Interviewer: What is the target?

Designer: It is the UPF0250 protein DD827_04520 from Gammaproteobacteria, possibly just one domain. The site spans a helix, neighbouring strands and nearby loops.

Interviewer: The target sequence is: MTEETENCEEDTLFEFPCEFPIKVMGADQEKLSEVLREALQQHSPECVDREFTLRPSSKGRFVGITVTITATSKPQLDAIYQALSDSKEVLVAL

The starting nanobody, numbered sequentially along its chain, is: QVQLVETGGGLVQPGGSLRLSCTASGFTFRLRNMTWYRQAPGKQRELVAVIVAGIDFPNYTDSVRGRFTISRDNTKNMVYLQMNSLKPEDTAVYYCNVWDDDSWGQGTQVTVSS

Predicted complex (target, then binder):
């Protein structure tokens, strides 16, 4: 049965599947992108080709990358955030 | 309008612990990423920890990882920062904040000194 996708930022944040925006920040854009793609490959492979939105800092010291995925469970999201948090390339994951 | 009130700061010896609280109002609390920042005298405000909305996943800067714990209570609109193994370098005014928002509370002073 095809599930209806919901936005996780609605009042029912615990209902999956939902569209969930993941943002990471770090200093090295290429390595940050690789870490994010690897985390998606491992934990959300259907979303590995999703478009990244990049926003460098005004002084060029940091870059933010946002990707929106179709999240299927809290353990899946926790695994993605844990992988990002474990990487030296990630300053913060939001 | 966003209102943030930080409490729980104080004077503590190195190795000690403190628990900071932040009462938030003026926005839909459970939907927003909440953060703790700190600012030492003469330094720029720096990020300490983030708790991701919805899933409540905690995230920390390297300098506090393993020592600090961020948490939240969506029924009380509160954010907490449990600070363990405190060092003199943790001395600062601590602020809670809504991610990507420019509204700030007065902060709460943490002083780690013997």
């Amino acid at each position: 049965m095809t599930e209806e996708t919901e936005n996780c930022e609605e009042d029912t944040l615990f209902e999956f599947p939902c569209e969930f925006p993941i943002k990471v920040m770090g200093a090295d854009q290429e390595k940050l992108s690789e870490v994010l793609r690897e985390a998606l490959q491992q934990h959300s492979p259907e979303c590995v080709d999703r478009e990244f939105t990049l926003r460098p800092s005004s002084k060029g010291r940091f870059v933010g990358i946002t990707v929106t995925i179709t999240a299927t469970s809290k353990p899946q999201l926790d695994a993605i955030y844990q992988a990002l948090s474990d990487s030296k390339e990630v300053l913060v994951a939001l | 309008q966003v209102q943030l009130v930080e409490t729980g700061g104080g004077l503590v010896q190195p190795g000690g612990s403190l628990r900071l609280s932040c009462t938030a109002s003026g926005f839909t609390f459970r939907l927003r990423n909440m953060t703790w920042y700190r600012q030492a005298p003469g330094k720029q405000r720096e990020l300490v920890a983030v708790i991701v909305a919805g899933i409540d996943f905690p995230n920390y800067t390297d300098s506090v990882r393993g020592r600090f714990t961020i948490s939240r209570d969506n029924t009380k609109n509160m954010v907490y920062l449990q600070m363990n193994s405190l060092k003199p370098e943790d001395t600062a005014v601590y602020y809670c904040n809504v991610w990507d928002d420019d509204s700030w509370g007065q902060g709460t002073q943490v002083t780690v000194s013997s």

How do they meet?

Designer: The binder's CDR2 makes most contacts: Val50 and Val52 lie against target Leu94, Ile55 and Phe57 flank helix residue Tyr81, and Asn59 hydrogen-bonds to the target backbone at Ala93. All structures and binding changes here are predictions, not measurements. Each design is compared with its parent, the best so far.

Interviewer: Is predicted binding enhanced by p.Leu31Ala/p.Gly54Tyr/p.Asp101Ser?

Designer: Yes, enhanced, and this becomes the parent. In CDR2, Gly54 only grazes the target, whereas Tyr54 packs against its Phe14. Ala31 in CDR1 and Ser101 in CDR3 make no lasting contact, and binder Ile55 loses target Phe20. The aromatic pairing plausibly helps, though no replacement is tested alone.

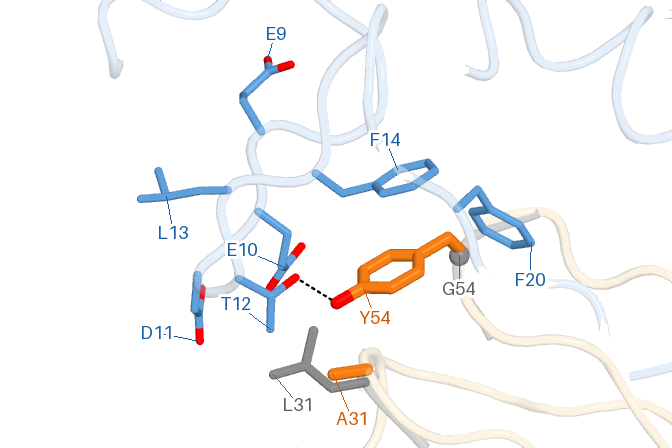
Replacements p.Gly54Tyr/p.Leu31Ala near target Glu10, Leu13 and Phe14, with old side chains gray, new ones orange and target residues blue. Here and below, any dashes link polar atoms that lie close in one sampled model; some don't hold up in repeat predictions, and the text doesn't count them.

Interviewer: Is p.Ala53Tyr/p.Trp99Tyr a predicted improvement or a regression?

Designer: A regression. Tyr53 in CDR2 reaches further than alanine, contacting target Phe20 and Pro21 and hydrogen-bonding to the latter's backbone. In CDR3, Tyr99 keeps target Leu94 but trades tryptophan's contact with Met25 for a hydrogen bond to Lys23. These added bonds bring no net benefit.

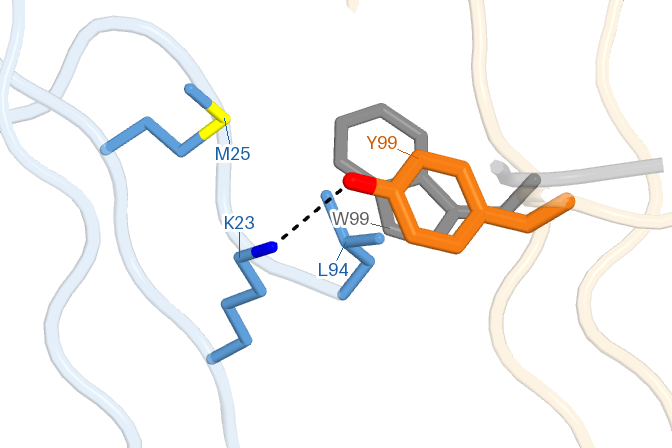
Replacement p.Trp99Tyr beside target Lys23, Met25 and Leu94.

Interviewer: What's the computed outcome of p.Val52His/p.Tyr54Val?

Designer: A large reduction. Val52 sits among target Phe20, Tyr81 and Leu94; histidine hydrogen-bonds to Tyr81 but loses Phe20. Val54 touches target Phe14 and Phe20. The binder shifts, and its Leu47 leaves target Val92. A bigger, polar ring may fit the greasy spot at 52 poorly, though losing Tyr54 could also matter.

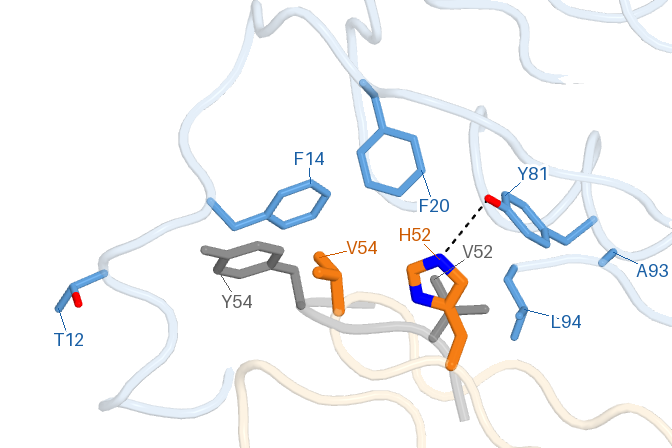
Replacements p.Val52His/p.Tyr54Val among target Phe14, Phe20, Tyr81 and Leu94.

Interviewer: With p.Ile55Trp/p.Phe57Tyr/p.Asn59Lys, is the binder expected to become less sticky?

Designer: Yes, much less, and no reliable binding arrangement emerges. In the parent, Ile55 rests on target Lys74, Leu77 and Tyr81, Phe57 lies further along that helix, and Asn59 bonds to the target backbone. All three replacements are larger, so crowding is possible, but I cannot single one out.

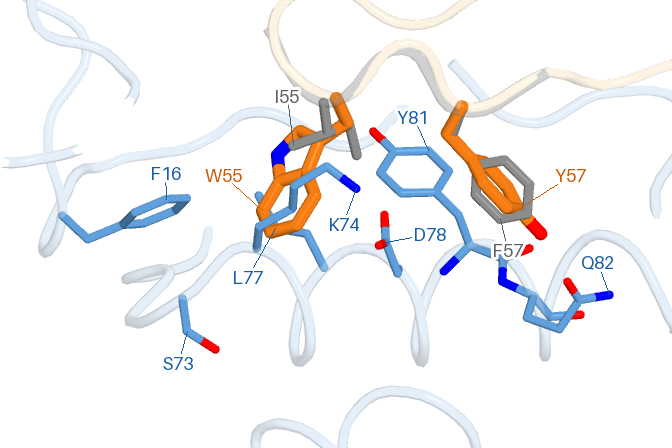
Replacements p.Ile55Trp/p.Phe57Tyr laid onto the parent's pose, near target Lys74, Leu77, Asp78, Tyr81 and Gln82.

Interviewer: Would p.Thr28Asn/p.Ala53Arg count as affinity-maturing in the predictions?

Designer: Yes, it matures predicted affinity and becomes the parent. Arg53 packs on target Phe20, which alanine barely reaches; its long hydrocarbon stem may suit that ring. In CDR1, Asn28 gives up threonine's faint touch on target Thr12. Binder Val50 and Val52 both lose target Leu94, so the contacts explain the gain only partly.

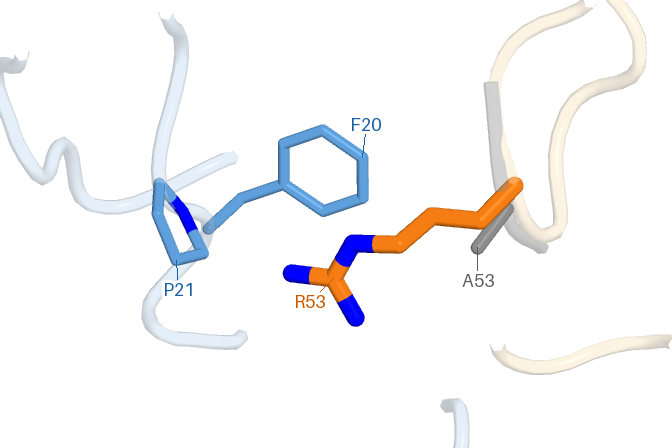
Replacement p.Ala53Arg beside target Phe20 and Pro21.

Interviewer: Does p.Tyr54Ser/p.Phe57Trp enhance modelled binding?

Designer: No, it is greatly diminished. Ser54 still touches target Phe14, but has no ring to offer it. Trp57 retains phenylalanine's contacts with target Asp78, Tyr81 and Gln82, adding a hydrogen bond to Ser85. However, the pose moves: binder Ile55 loses its backbone hydrogen bond to target Lys74, and Leu47 loses target Val92.

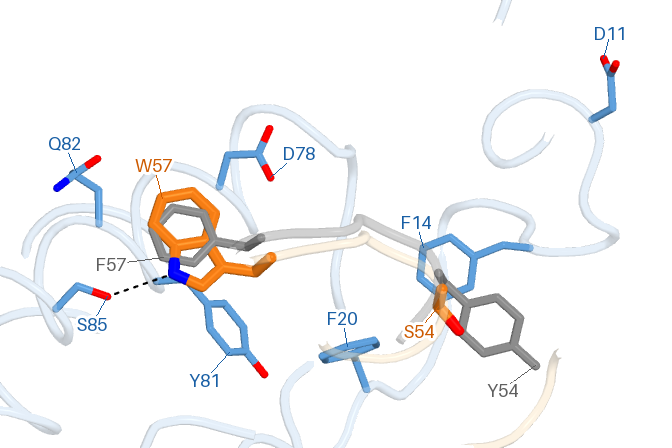
Replacements p.Phe57Trp/p.Tyr54Ser near target Phe14, Asp78, Tyr81, Gln82 and Ser85.

Interviewer: Is p.Arg53Lys/p.Phe57Trp/p.Asn59Val computed to improve on the parent or regress?

Designer: It regresses sharply. Lys53 keeps target Phe20 and adds Glu9 and Pro21, while Trp57 again bonds to target Ser85. Val59 lacks asparagine's amide and forfeits the hydrogen bond to target Ala93, and binder Val50 loses target Val92. Both Trp57 designs fare badly, suggesting the larger ring is unwelcome, although neither isolates it.

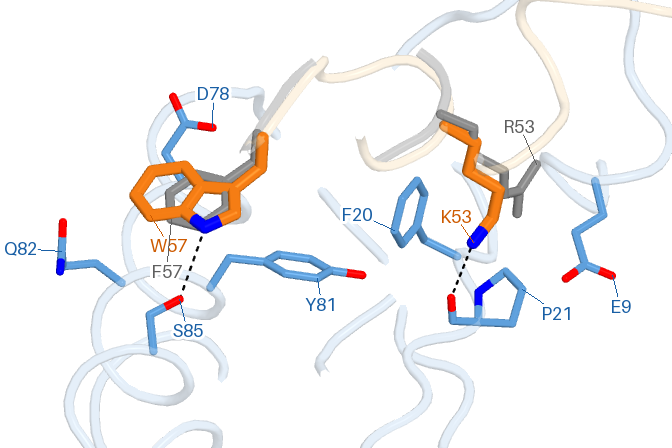
Replacements p.Phe57Trp/p.Arg53Lys near target Glu9, Phe20, Pro21, Tyr81 and Ser85.

Interviewer: What binding outcome is predicted for p.Asn33Tyr/p.Ile55Trp?

Designer: A steep reduction, with no dependable pose. In the parent, CDR1's Asn33 touches target Leu94, and Ile55 nestles among target Phe14, Lys74, Leu77 and Tyr81. Both designs with Trp55 lack a convincing pose, so I suspect that space is too tight for it, though Tyr33 may also crowd.

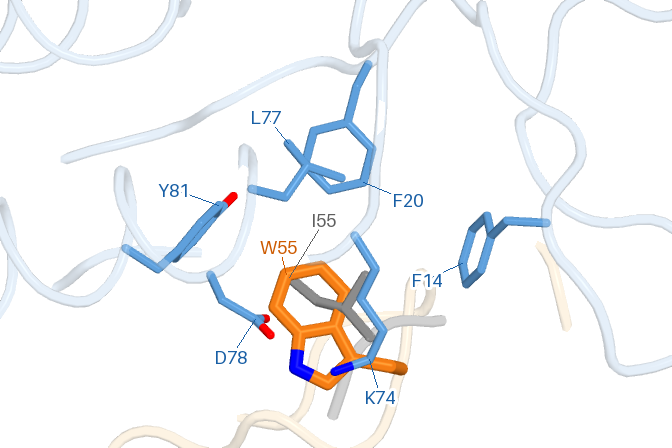
Replacement p.Ile55Trp among target Phe14, Lys74, Leu77 and Tyr81.

Interviewer: Does p.Arg30Leu/p.Asn33Asp make the binder less sticky in the model?

Designer: No, about equally sticky, so the parent stays. Arg30 in CDR1 only brushes target Phe14, and leucine only brushes Asp11. Asp33, nearly asparagine's shape, keeps target Leu94. Binder Val50 regains that leucine and Arg53 bonds to the backbone of target Pro21, without clear benefit.

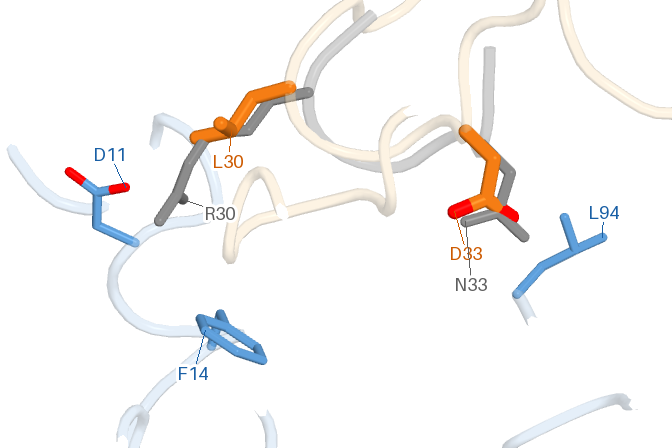
Replacements p.Arg30Leu/p.Asn33Asp near target Asp11, Phe14 and Leu94.

Interviewer: Is p.Asn33Ser/p.Trp99Asp expected to mature affinity?

Designer: Yes, it is, and this becomes the parent. Both new side chains are smaller and scarcely touch target Leu94, which their predecessors pack against. The binder resettles: Val50 and Val52 regain that leucine and Arg53 adds target Pro21, although Ile55 loses its backbone bond to target Lys74. Trimming here may let CDR2 seat better.

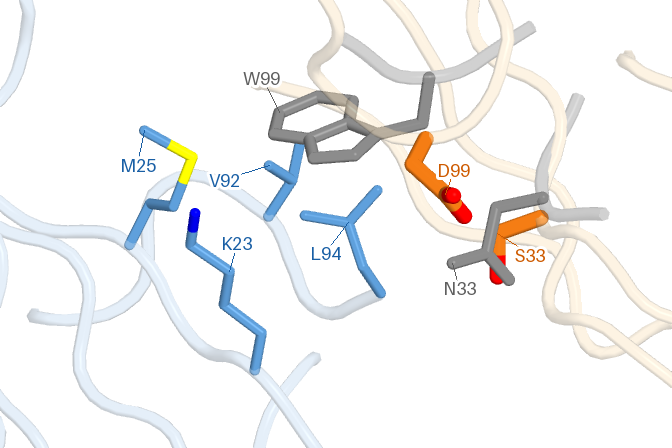
Replacements p.Trp99Asp/p.Asn33Ser near target Lys23, Met25, Val92 and Leu94.

Interviewer: Is computed binding enhanced by p.Arg30Lys/p.Phe57Asn?

Designer: No, strongly diminished. Lys30 drops an already marginal contact. Asn57 hydrogen-bonds to target Asp78 but abandons Tyr81 and Gln82; the pose shifts, and framework Thr61 leaves target Leu91. A small amide probably cannot replace phenylalanine's broad face against the helix.

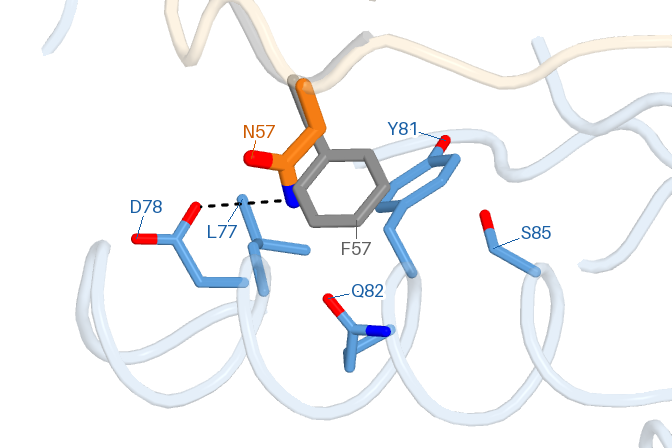
Replacement p.Phe57Asn beside target Asp78, Tyr81 and Gln82.

Interviewer: Do the predictions make p.Asn28Pro/p.Tyr54Ile an improvement or a regression?

Designer: Neither; it performs on par, and the parent is retained. Pro28 skims target Glu9 and Asp11, where asparagine has no stable contact. Ile54 keeps target Phe14 and adds Phe20, so a branched hydrophobic residue can apparently stand in for tyrosine, at least alongside Pro28.

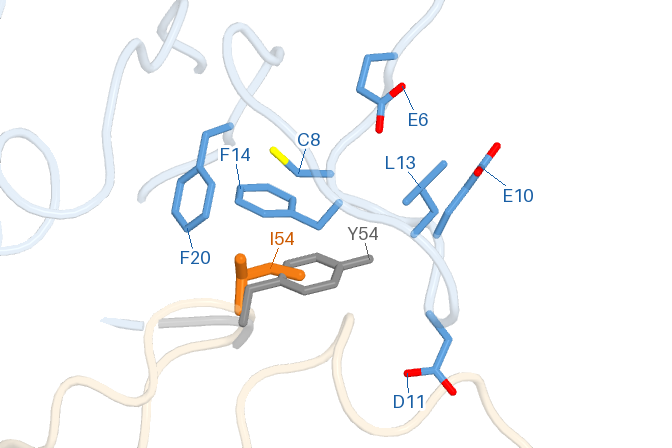
Replacement p.Tyr54Ile near target Phe14 and Phe20.

Interviewer: What's the modelled outcome of p.Ser33Lys/p.Val50Tyr?

Designer: A large reduction, with no trustworthy placement of the binder. The parent's Val50 fits against target Val92 and Leu94, with Ser33 just at that leucine's edge. A tyrosine ring and a long, charged lysine may overfill this hydrophobic patch; either could be responsible.

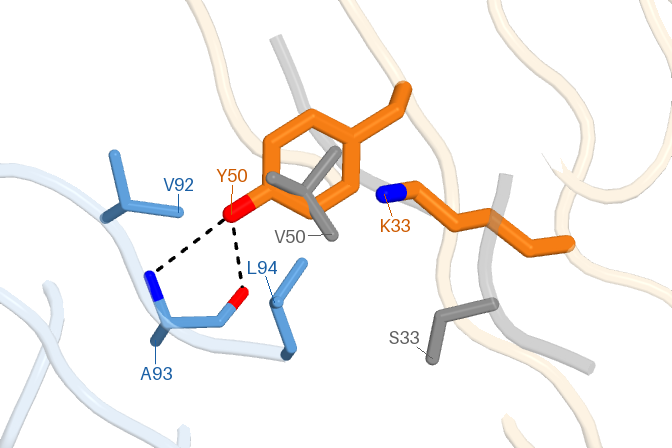
Replacements p.Val50Tyr/p.Ser33Lys near target Val92, Ala93 and Leu94.

Interviewer: With p.Arg53Gly/p.Tyr54Gly, does predicted stickiness fall?

Designer: Yes, it falls. The parent's side chains cover target Phe20, Pro21 and Phe14, whereas the glycines merely graze that region. The binder moves, bringing its Arg30 onto target Leu13. Lost packing and a floppier CDR2 are both plausible costs.

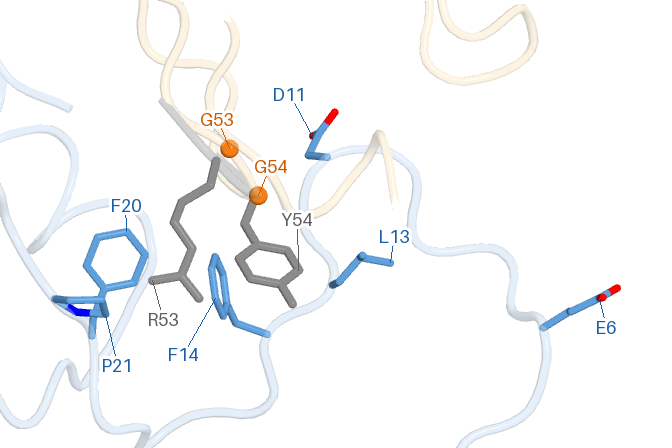
Replacements p.Tyr54Gly/p.Arg53Gly near target Leu13, Phe14, Phe20 and Pro21.

Interviewer: Would p.Gly26Ser/p.Tyr54Leu be considered affinity-maturing?

Designer: No, it severely erodes predicted affinity. Position 26 in CDR1 has no persistent target contact either way. Leu54 keeps target Phe14 and adds Cys8 and Phe20, while binder Arg53 loses target Pro21. Given how isoleucine fares at 54, these contacts do not explain so large a drop.

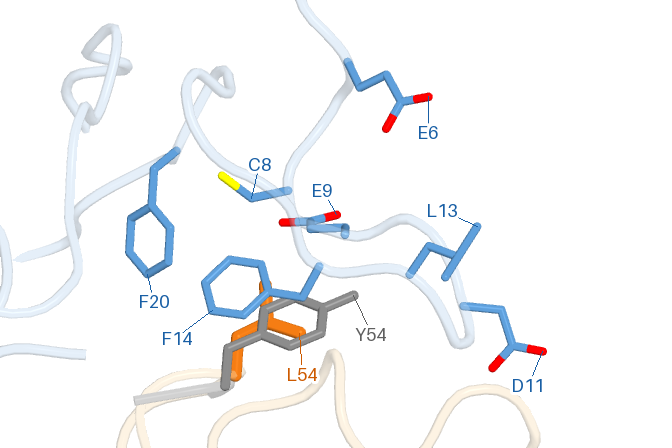
Replacement p.Tyr54Leu near target Cys8, Phe14 and Phe20.

Interviewer: Is binding predicted to be enhanced by p.Asn28Thr/p.Tyr54Ile/p.Asp99Trp?

Designer: No, diminished. Thr28 gains target Thr12, Ile54 again meets Phe14 and Phe20, and Trp99 spreads over target Lys23, Met25 and Leu94. But the pose shifts, binder Arg53 loses target Pro21, and binder Asp100 loses its salt bridge to target Lys23. Since Ile54 is tolerated earlier, I suspect the returning bulk at 99, though Thr28 returns too.

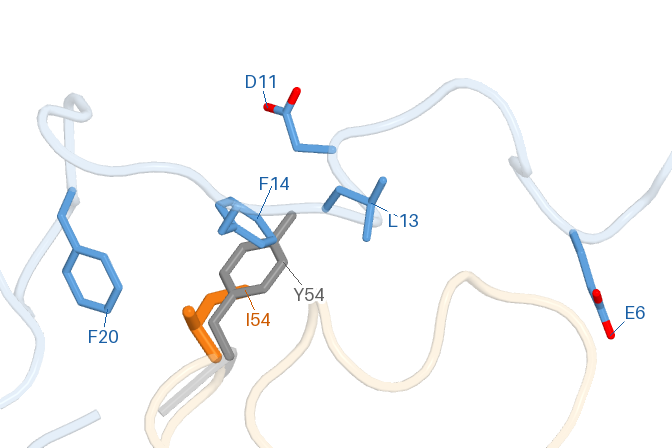
Replacement p.Tyr54Ile near target Leu13, Phe14 and Phe20.

Interviewer: Which design comes out best overall?

Designer: The one carrying p.Thr28Asn/p.Leu31Ala/p.Asn33Ser/p.Ala53Arg/p.Gly54Tyr/p.Trp99Asp/p.Asp101Ser. It is predicted to bind far better than the start, with a confidently modelled interface.

Its sequence is: QVQLVETGGGLVQPGGSLRLSCTASGFNFRARSMTWYRQAPGKQRELVAVIVRYIDFPNYTDSVRGRFTISRDNTKNMVYLQMNSLKPEDTAVYYCNVDDSDSWGQGTQVTVSS

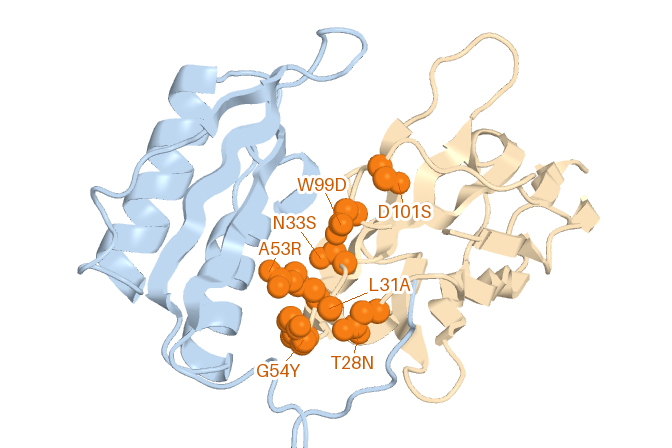
The whole final complex, with the target pale blue, the binder pale orange and side chains differing from the start as orange spheres.

Interviewer: What does this target want from a binder?

Designer: The predictions favor an interface carried by CDR2. Compact valines at binder positions 50 and 52 cover target Val92, Leu94 and Tyr81. Ile55 and Phe57 fit the target helix, and Asn59 supplies an amide for the backbone of target Ala93. Arginine at 53 lies on target Phe20 and Pro21, while tyrosine at 54 meets Phe14; isoleucine can serve there, but hydrophobicity alone is no guarantee.

Around that core, they favor small polar residues at binder positions 33 and 99, with Asp100 pairing with target Lys23. Framework Gln44, Leu47 and Thr61 add contacts with target Arg61, Met25 and Leu91, respectively.

They disfavor designs with bulkier residues at binder positions 50, 52 or 55, tryptophan or asparagine at 57, or glycines at both 53 and 54, though each of these comes from combined replacements. Above all, they favor preserving CDR2's fit over adding a hydrogen bond that disturbs it.